Student: The target is a VapC family toxin from a type II toxin-antitoxin system of Novosphingobium naphthalenivorans. Its sequence is: EEQLFLSVVSLAELRHGIERLDDGGRKAALDVWLTEQLAPRFEERLLLVDPGTADQWGRVVARTQSAGRPMGAMDAFLAAHALQHQLTLVTRNVSDFEAAGVRLFNPWTEGKQS

The starting binder is a nanobody: QVQLVESGGGLVQAGGSLRLSCAASGRGSSTYDMGWFRQAPGKEREIVGAIALLDGSTYYADSVRGRVTISRDYAQNTVYLQMNSLKPEDTAVYYCAAWPPVRVYLVRPGANLYYWGQGTQVTVSS

A model of the two together, with the target as the first chain:
């Protein structure tokens, strides 16, 4: 648990996904879940965008553009957080991040606990 | 903290069906994507399929595609694996697992923070 971090970008993606749902009980329940369960769980492990993140972001975007693998702005922030804090980026879409120079892990193909 | 308890395993004849259940409990247990893995004797543990918390989208490994269905009961915080047209090759210990419900999360080097159940045996006889 203490070894797991979230980017504020992931929080933004969760909020976006919830807001796209039709109004109703499910959307309301997920709103409460996000604000009362998920966000507090990661309170001290939520990575914010700061000057160090911005610096890594610029390096990532330049690197991926030079490699011919341009990365979207939000993905670049996720990669920037991984680099800034020397963390492994966990995603089932590892190909989206391969040019960013981050350590990657795909839980769907590497889901074993060692 | 989070506890996962599998049930529904057993012995079944080839061509038969079986439904596995995974009940999640504990603080924060409703905040995870969930899925099923299996490990046959002498083989590595492999994913069977998964269901996303937020939009309910599902994934199935090619080896079981078309024969299994994953569903989730949010009120009971339980995930089901319905297996049909079972083959002897499906014999394995089936494990429920849970992980953060985000497209990307970050971990310290060397960490892999899955919650795992104890497993339930499925045996398919000819």

Where does it sit?

Tutor: Its CDR3 loop pairs backbone to backbone with the target strand at Thr88 and Val90, and reaches the helix carrying Ser10 and Glu13. CDR1 and CDR2 meet target Leu30 and Trp33, while CDR2, CDR3 and the framework surround target Trp108. Numbering is sequential along each chain, not by an antibody scheme. All structures and effects here are a structural model's predictions, plausible but untested.

Student: What do the binder mutations Ser30→Gly and Val104→Ser do together?

Tutor: Ser30 in CDR1 grazes target Trp33 and Gln37, while Val104 in CDR3 rests against target Leu78, Leu89 and Phe97. The variant comes out ahead in the prediction and becomes the template, the design that further mutations build on. Gly30 has no stable contact. Ser104 keeps Leu78 and hydrogen-bonds to target Thr91, which may explain the gain, though neither mutation is isolated.

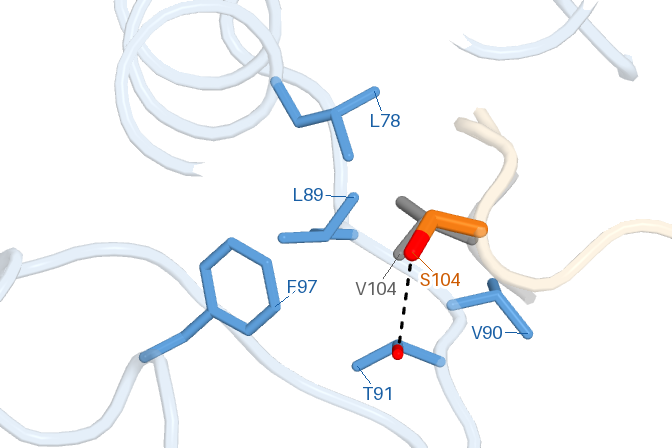
Val104→Ser, with the old side chain gray, the new one orange, and target residues including Leu78 and Thr91 blue. These views use one predicted model apiece and draw its polar contacts as dashes; a bond that most other predictions lack is treated as absent in the text.

Student: And Pro109→Ala?

Tutor: This CDR3 proline only brushes the target's Gln86, Thr88 and Arg103. Predicted binding is about the same, so the template stays. Alanine finds no lasting partner, suggesting this side chain contributes little.

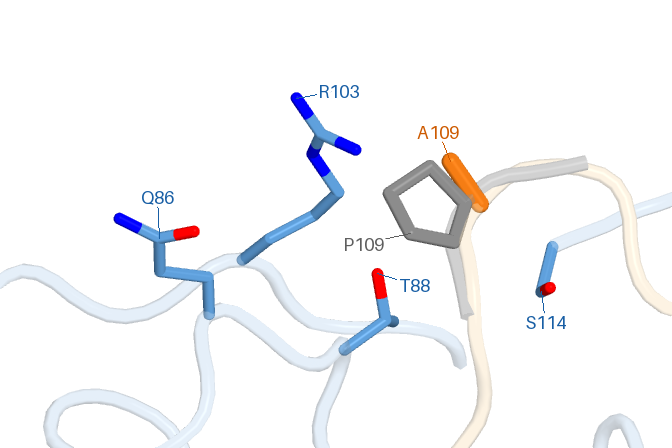
Pro109→Ala near target Gln86, Thr88 and Arg103.

Student: How about Ile51→Pro with Arg103→Leu?

Tutor: Ile51 in CDR2 hardly reaches target Trp108, while binder Arg103 forms salt bridges with target Glu13 and Asp75. The modelled interface deteriorates. The binder shifts, the bridges vanish, and Leu103 settles against target Leu78, Leu89 and Phe97. Pro51 makes no steady contact and might distort the backbone, so either mutation could be responsible.

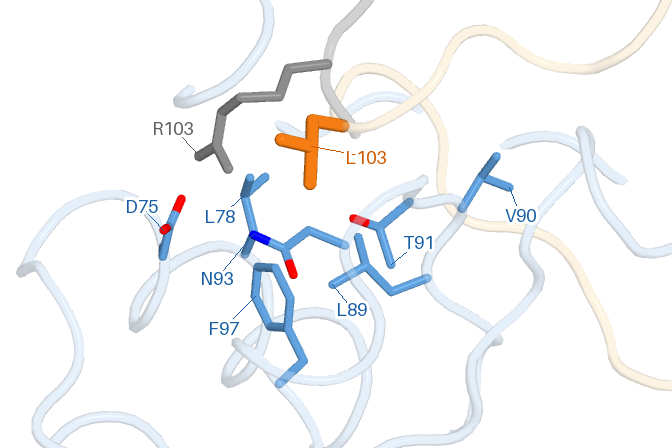
Arg103→Leu among target Asp75, Leu78, Leu89 and Phe97.

Student: What about Arg108→Lys with Tyr114→Ser, both in CDR3?

Tutor: Arg108 contacts target Gln3 and Phe5. Tyr114 lies against target Phe105, Pro107 and Gly111, hydrogen-bonding to Pro107's backbone. Predicted binding is weaker. Lysine preserves most of arginine's contacts, but serine keeps none of tyrosine's, making the lost ring the likelier cause.

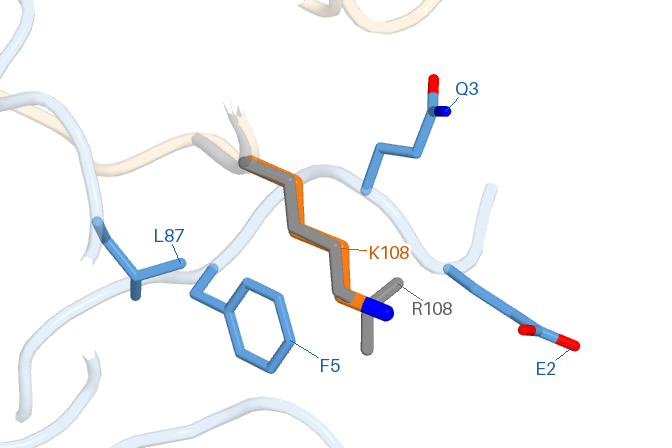
Arg108→Lys beside target Gln3, Phe5 and Leu87.

Student: What does Thr31→Val do?

Tutor: Thr31 in CDR1 touches target Leu30 and Trp33 and hydrogen-bonds to the latter. The predicted effect is neutral, and threonine stays. Valine still leans on Trp33, so that bond appears dispensable.

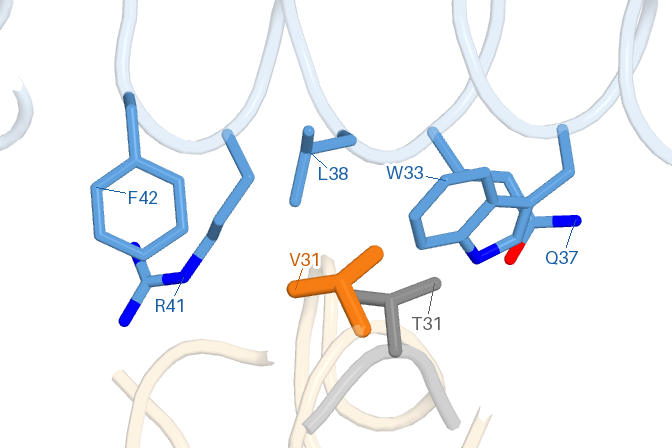
Thr31→Val near target Trp33 and Gln37, with the old binder laid onto the new pose.

Student: And binder Arg103→Ser?

Tutor: Besides its salt bridges to target Glu13 and Asp75, the arginine has a backbone hydrogen bond with target Thr91. The modelled interface improves, and this variant becomes the template. Ser103 simply hydrogen-bonds to Glu13. Perhaps accommodating a long, charged side chain here costs more than its salt bridges repay.

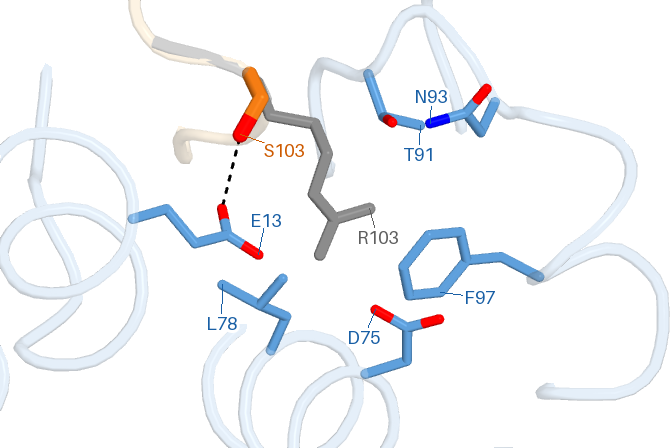
Arg103→Ser near target Glu13, Asp75 and Thr91.

Student: What happens with Pro100→Phe?

Tutor: Pro100 in CDR3 makes only glancing contact with target Leu4. Predicted binding is stronger, so Phe100 joins the template. Its ring reaches target Leu4, Leu6, Leu38 and Phe42, probably covering a hydrophobic patch that proline leaves mostly unused.

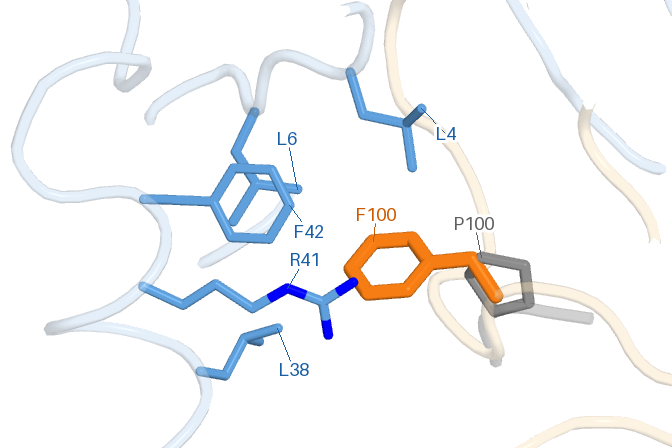
Pro100→Phe among target Leu4, Leu6, Leu38 and Phe42.

Student: How do Asp33→Asn and Tyr59→Asp fare?

Tutor: Both original residues, in CDR1 and CDR2 respectively, sit against target Trp108. The variant comes out level in the prediction and is not kept. Asp59 still contacts Trp108, while Asn33 only skims it. This edge of the site seems tolerant, although opposing effects could be cancelling.

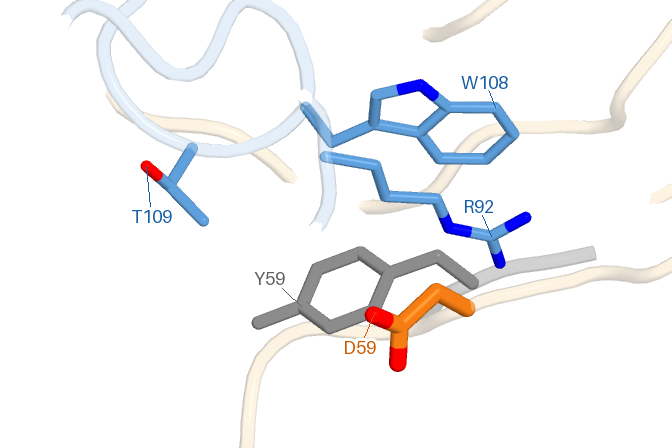
Tyr59→Asp beside target Arg92, Trp108 and Thr109.

Student: What about Tyr114→Phe?

Tutor: In this template, Tyr114 hydrogen-bonds to the backbone of target Pro107 and Gly111, and lies against both and Phe105. The predicted effect is negative. Phenylalanine keeps the ring contacts but loses the bonds, which points to the hydroxyl as an anchor for this target loop.

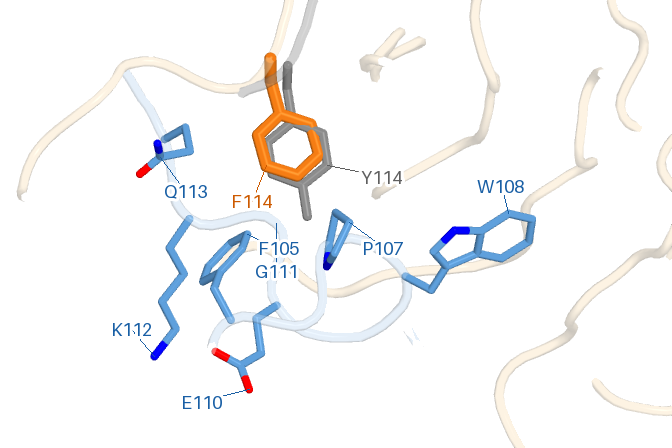
Tyr114→Phe beside target Phe105, Pro107 and Gly111.

Student: And its neighbour, Leu113→Gly?

Tutor: Leu113 nestles against the target's Val90, Phe105 and Ser114. This variant comes out far behind in the prediction. Glycine merely grazes target Leu4, and binder Ala111 loses its backbone pairing with target Ser114. Removing leucine probably leaves a hydrophobic gap and loosens CDR3.

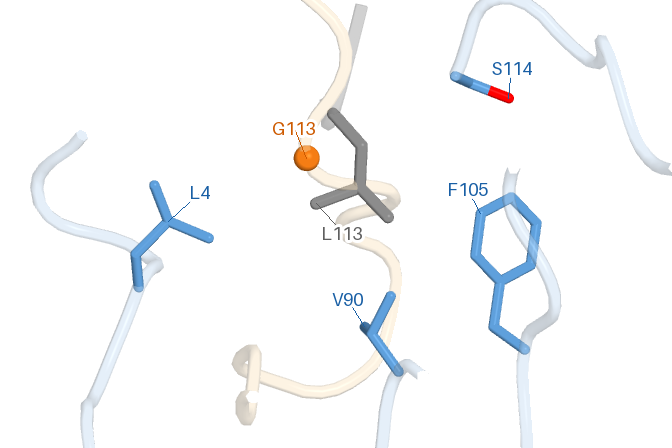
Leu113→Gly near target Val90, Phe105 and Ser114.

Student: What does Ala52→Leu do?

Tutor: Ala52 in CDR2 sits directly against target Trp108. Predicted binding weakens. Leucine only brushes target Arg92 and Trp108, while binder Asp33 loses Trp108 and binder Ser57 loses its hydrogen bond to Arg92. The extra bulk seems to push neighbouring contacts apart.

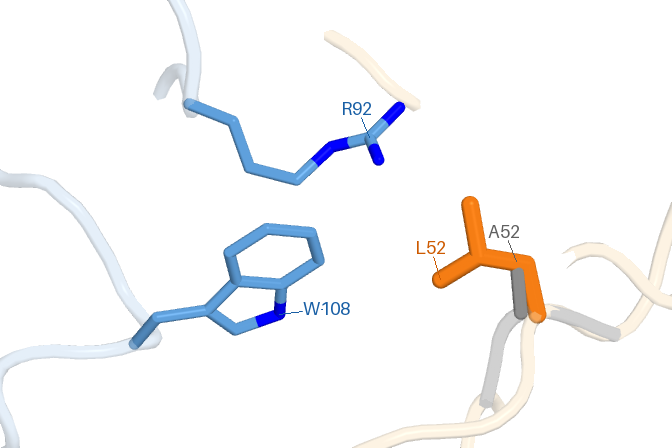
Ala52→Leu beside target Arg92 and Trp108.

Student: How about Gly56→Glu?

Tutor: Gly56 in CDR2 has no regular partner on the target. The modelled interface is essentially unchanged, and glycine stays. Glutamate scarcely reaches target Arg26, apparently too loosely for the opposite charges to help.

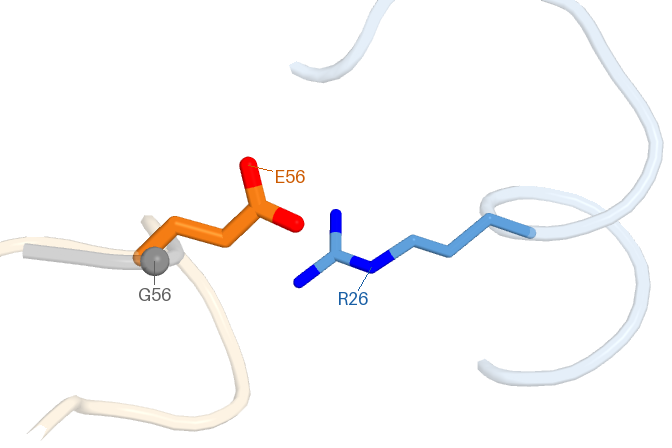
Gly56→Glu near target Arg26.

Student: What happens with Tyr114→Trp?

Tutor: Tyrosine holds the target loop at Phe105, Pro107 and Gly111 through ring contacts and hydrogen bonds. The modelled interface deteriorates sharply. Tryptophan touches those residues and also target Glu110, but the bonds disappear, and binder Ala111 and Leu113 lose contacts with target Ser114. The larger ring likely adds crowding to the cost of losing the hydroxyl.

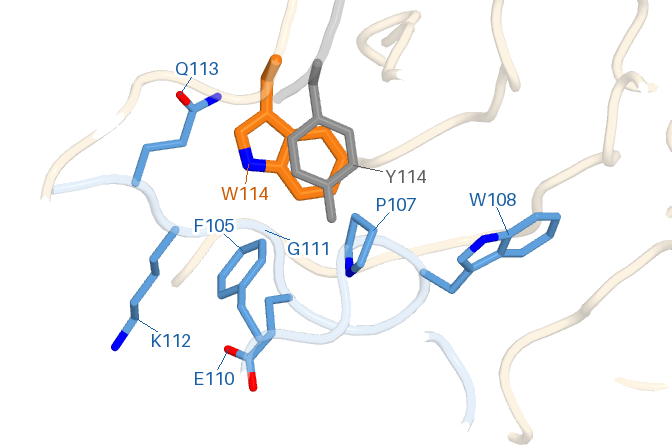
Tyr114→Trp beside target Phe105, Pro107, Glu110 and Gly111.

Student: And Ser103→His?

Tutor: Ser103 hydrogen-bonds to target Glu13. Predicted binding holds steady, so the template keeps serine. Histidine bonds to target Asn93 instead, plausibly trading one polar contact for a comparable one.

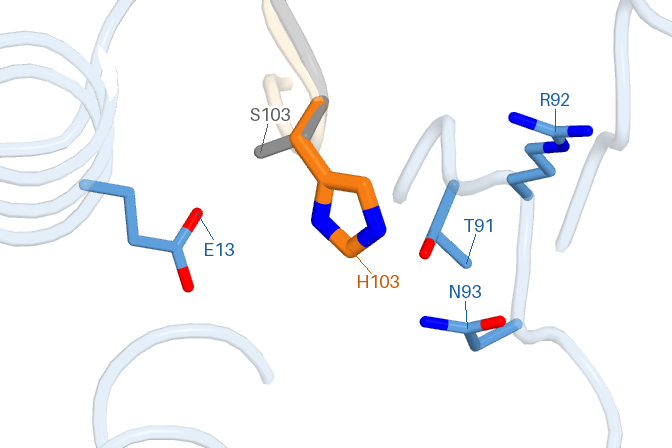
Ser103→His near target Glu13 and Asn93.

Student: What about Leu53→Pro with Ser104→Val?

Tutor: Leu53 in CDR2 touches target Leu30 and has a backbone hydrogen bond with target Arg26, while Ser104 bonds to target Thr91. The pair comes out behind in the prediction. Pro53 retains only faint contact with Arg26. Val104 meets target Leu78, Leu89 and Thr91 without the Thr91 bond. That fits a preference for serine at binder position 104, but the proline could equally explain the loss.

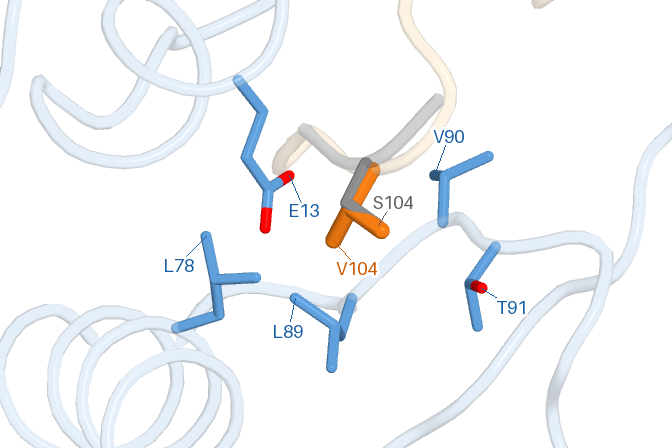
Ser104→Val among target Leu78, Leu89 and Thr91.

Student: How does Phe100→Leu fare?

Tutor: Phe100 covers target Leu4, Leu6, Leu38 and Phe42. The predicted effect is negligible, and phenylalanine stays. Leucine touches the patch only lightly, so its contacts don't explain the tie. Gains elsewhere, such as binder Leu113 reaching Leu4, may compensate.

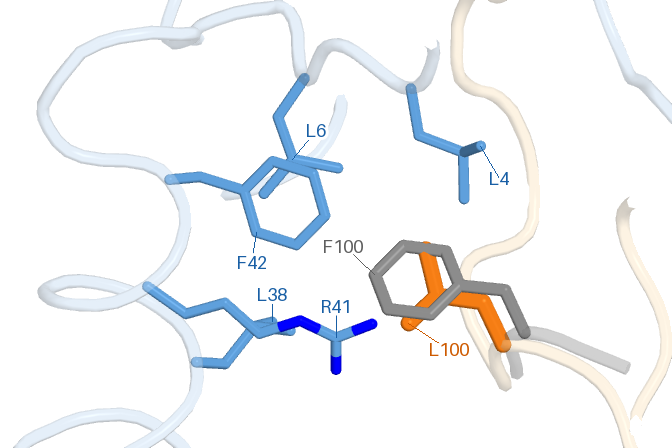
Phe100→Leu among target Leu6, Leu38, Arg41 and Phe42.

Student: And Ala52→Met?

Tutor: Alanine's methyl group rests on target Trp108. Predicted binding is much weaker. Methionine still touches Trp108, but binder Asp33, Ile47 and Ser57 lose their contacts with target Trp108, Thr109 and Arg92 respectively. As with leucine, there seems to be too little room.

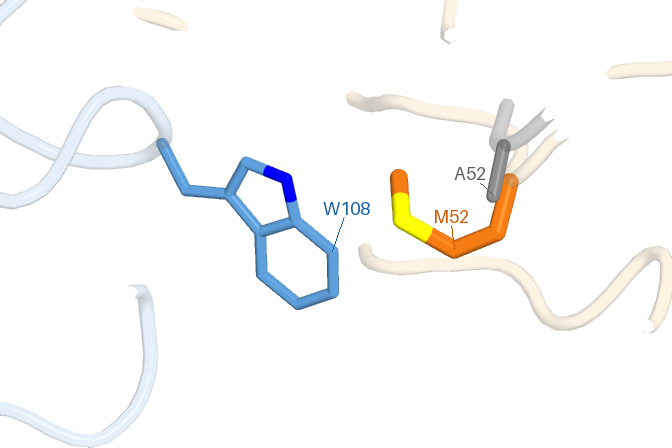
Ala52→Met beside target Trp108.

Student: What do Pro101→Val and Ser103→Arg do together?

Tutor: Pro101 in CDR3 lies against target Trp33, and Ser103 bonds to target Glu13. Their predicted effect is negative. Val101 keeps Trp33 and binder Arg103 forms a salt bridge with Glu13, while binder Leu54 loses target Leu30. This agrees with serine's earlier advantage over arginine, though losing proline's rigidity may also matter.

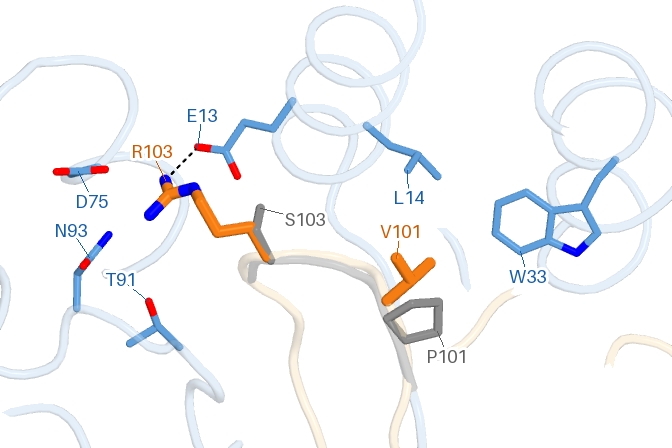
Pro101→Val and Ser103→Arg near target Glu13, Trp33 and Asp75.

Student: Which design is best overall?

Tutor: The template carrying Ser30→Gly, Pro100→Phe, Arg103→Ser and Val104→Ser. It comes out far ahead of the start in the prediction, with a confidently modelled interface. Its sequence is: QVQLVESGGGLVQAGGSLRLSCAASGRGSGTYDMGWFRQAPGKEREIVGAIALLDGSTYYADSVRGRVTISRDYAQNTVYLQMNSLKPEDTAVYYCAAWFPVSSYLVRPGANLYYWGQGTQVTVSS

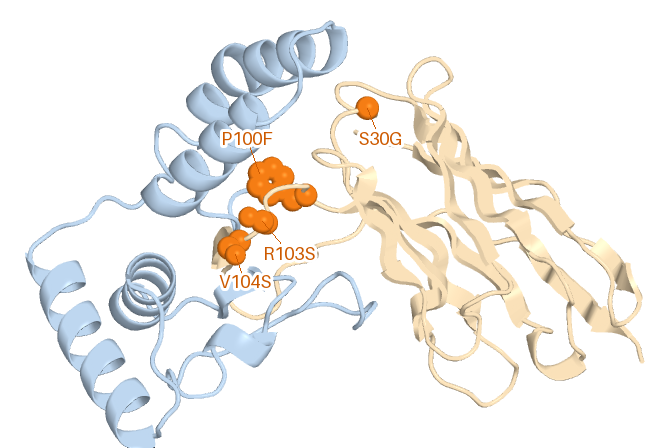
The final complex, with the target pale blue, the binder pale orange, and side chains that differ from the start as orange spheres.

Student: So what does this target want from a binder?

Tutor: The predictions favor a CDR3 whose residues 105 to 108 pair with the target's backbone, supported by well-fitted side chains on either side. Binder position 100 suits a hydrophobic residue, phenylalanine or leucine, facing target Leu6, Leu38 and Phe42. Position 103 does better with serine or histidine than with arginine, despite the nearby acids. Serine also looks suitable at 104, beside target Thr91, though that evidence comes only from paired mutations.

Further along the binder, the predictions favor leucine at 113, against target Val90 and Phe105, and tyrosine at 114, offering both a ring and a hydroxyl to the target's Pro107 loop. In CDR2, they favor a small alanine at 52 against target Trp108.

They disfavor bulk at binder position 52, glycine at 113, other aromatic rings at 114 and, less certainly, proline at 51 or 53. The substitutions tried at 31, 56 and 109 matter little. Across this site, a new contact is expected to help most when it leaves the neighbouring ones intact.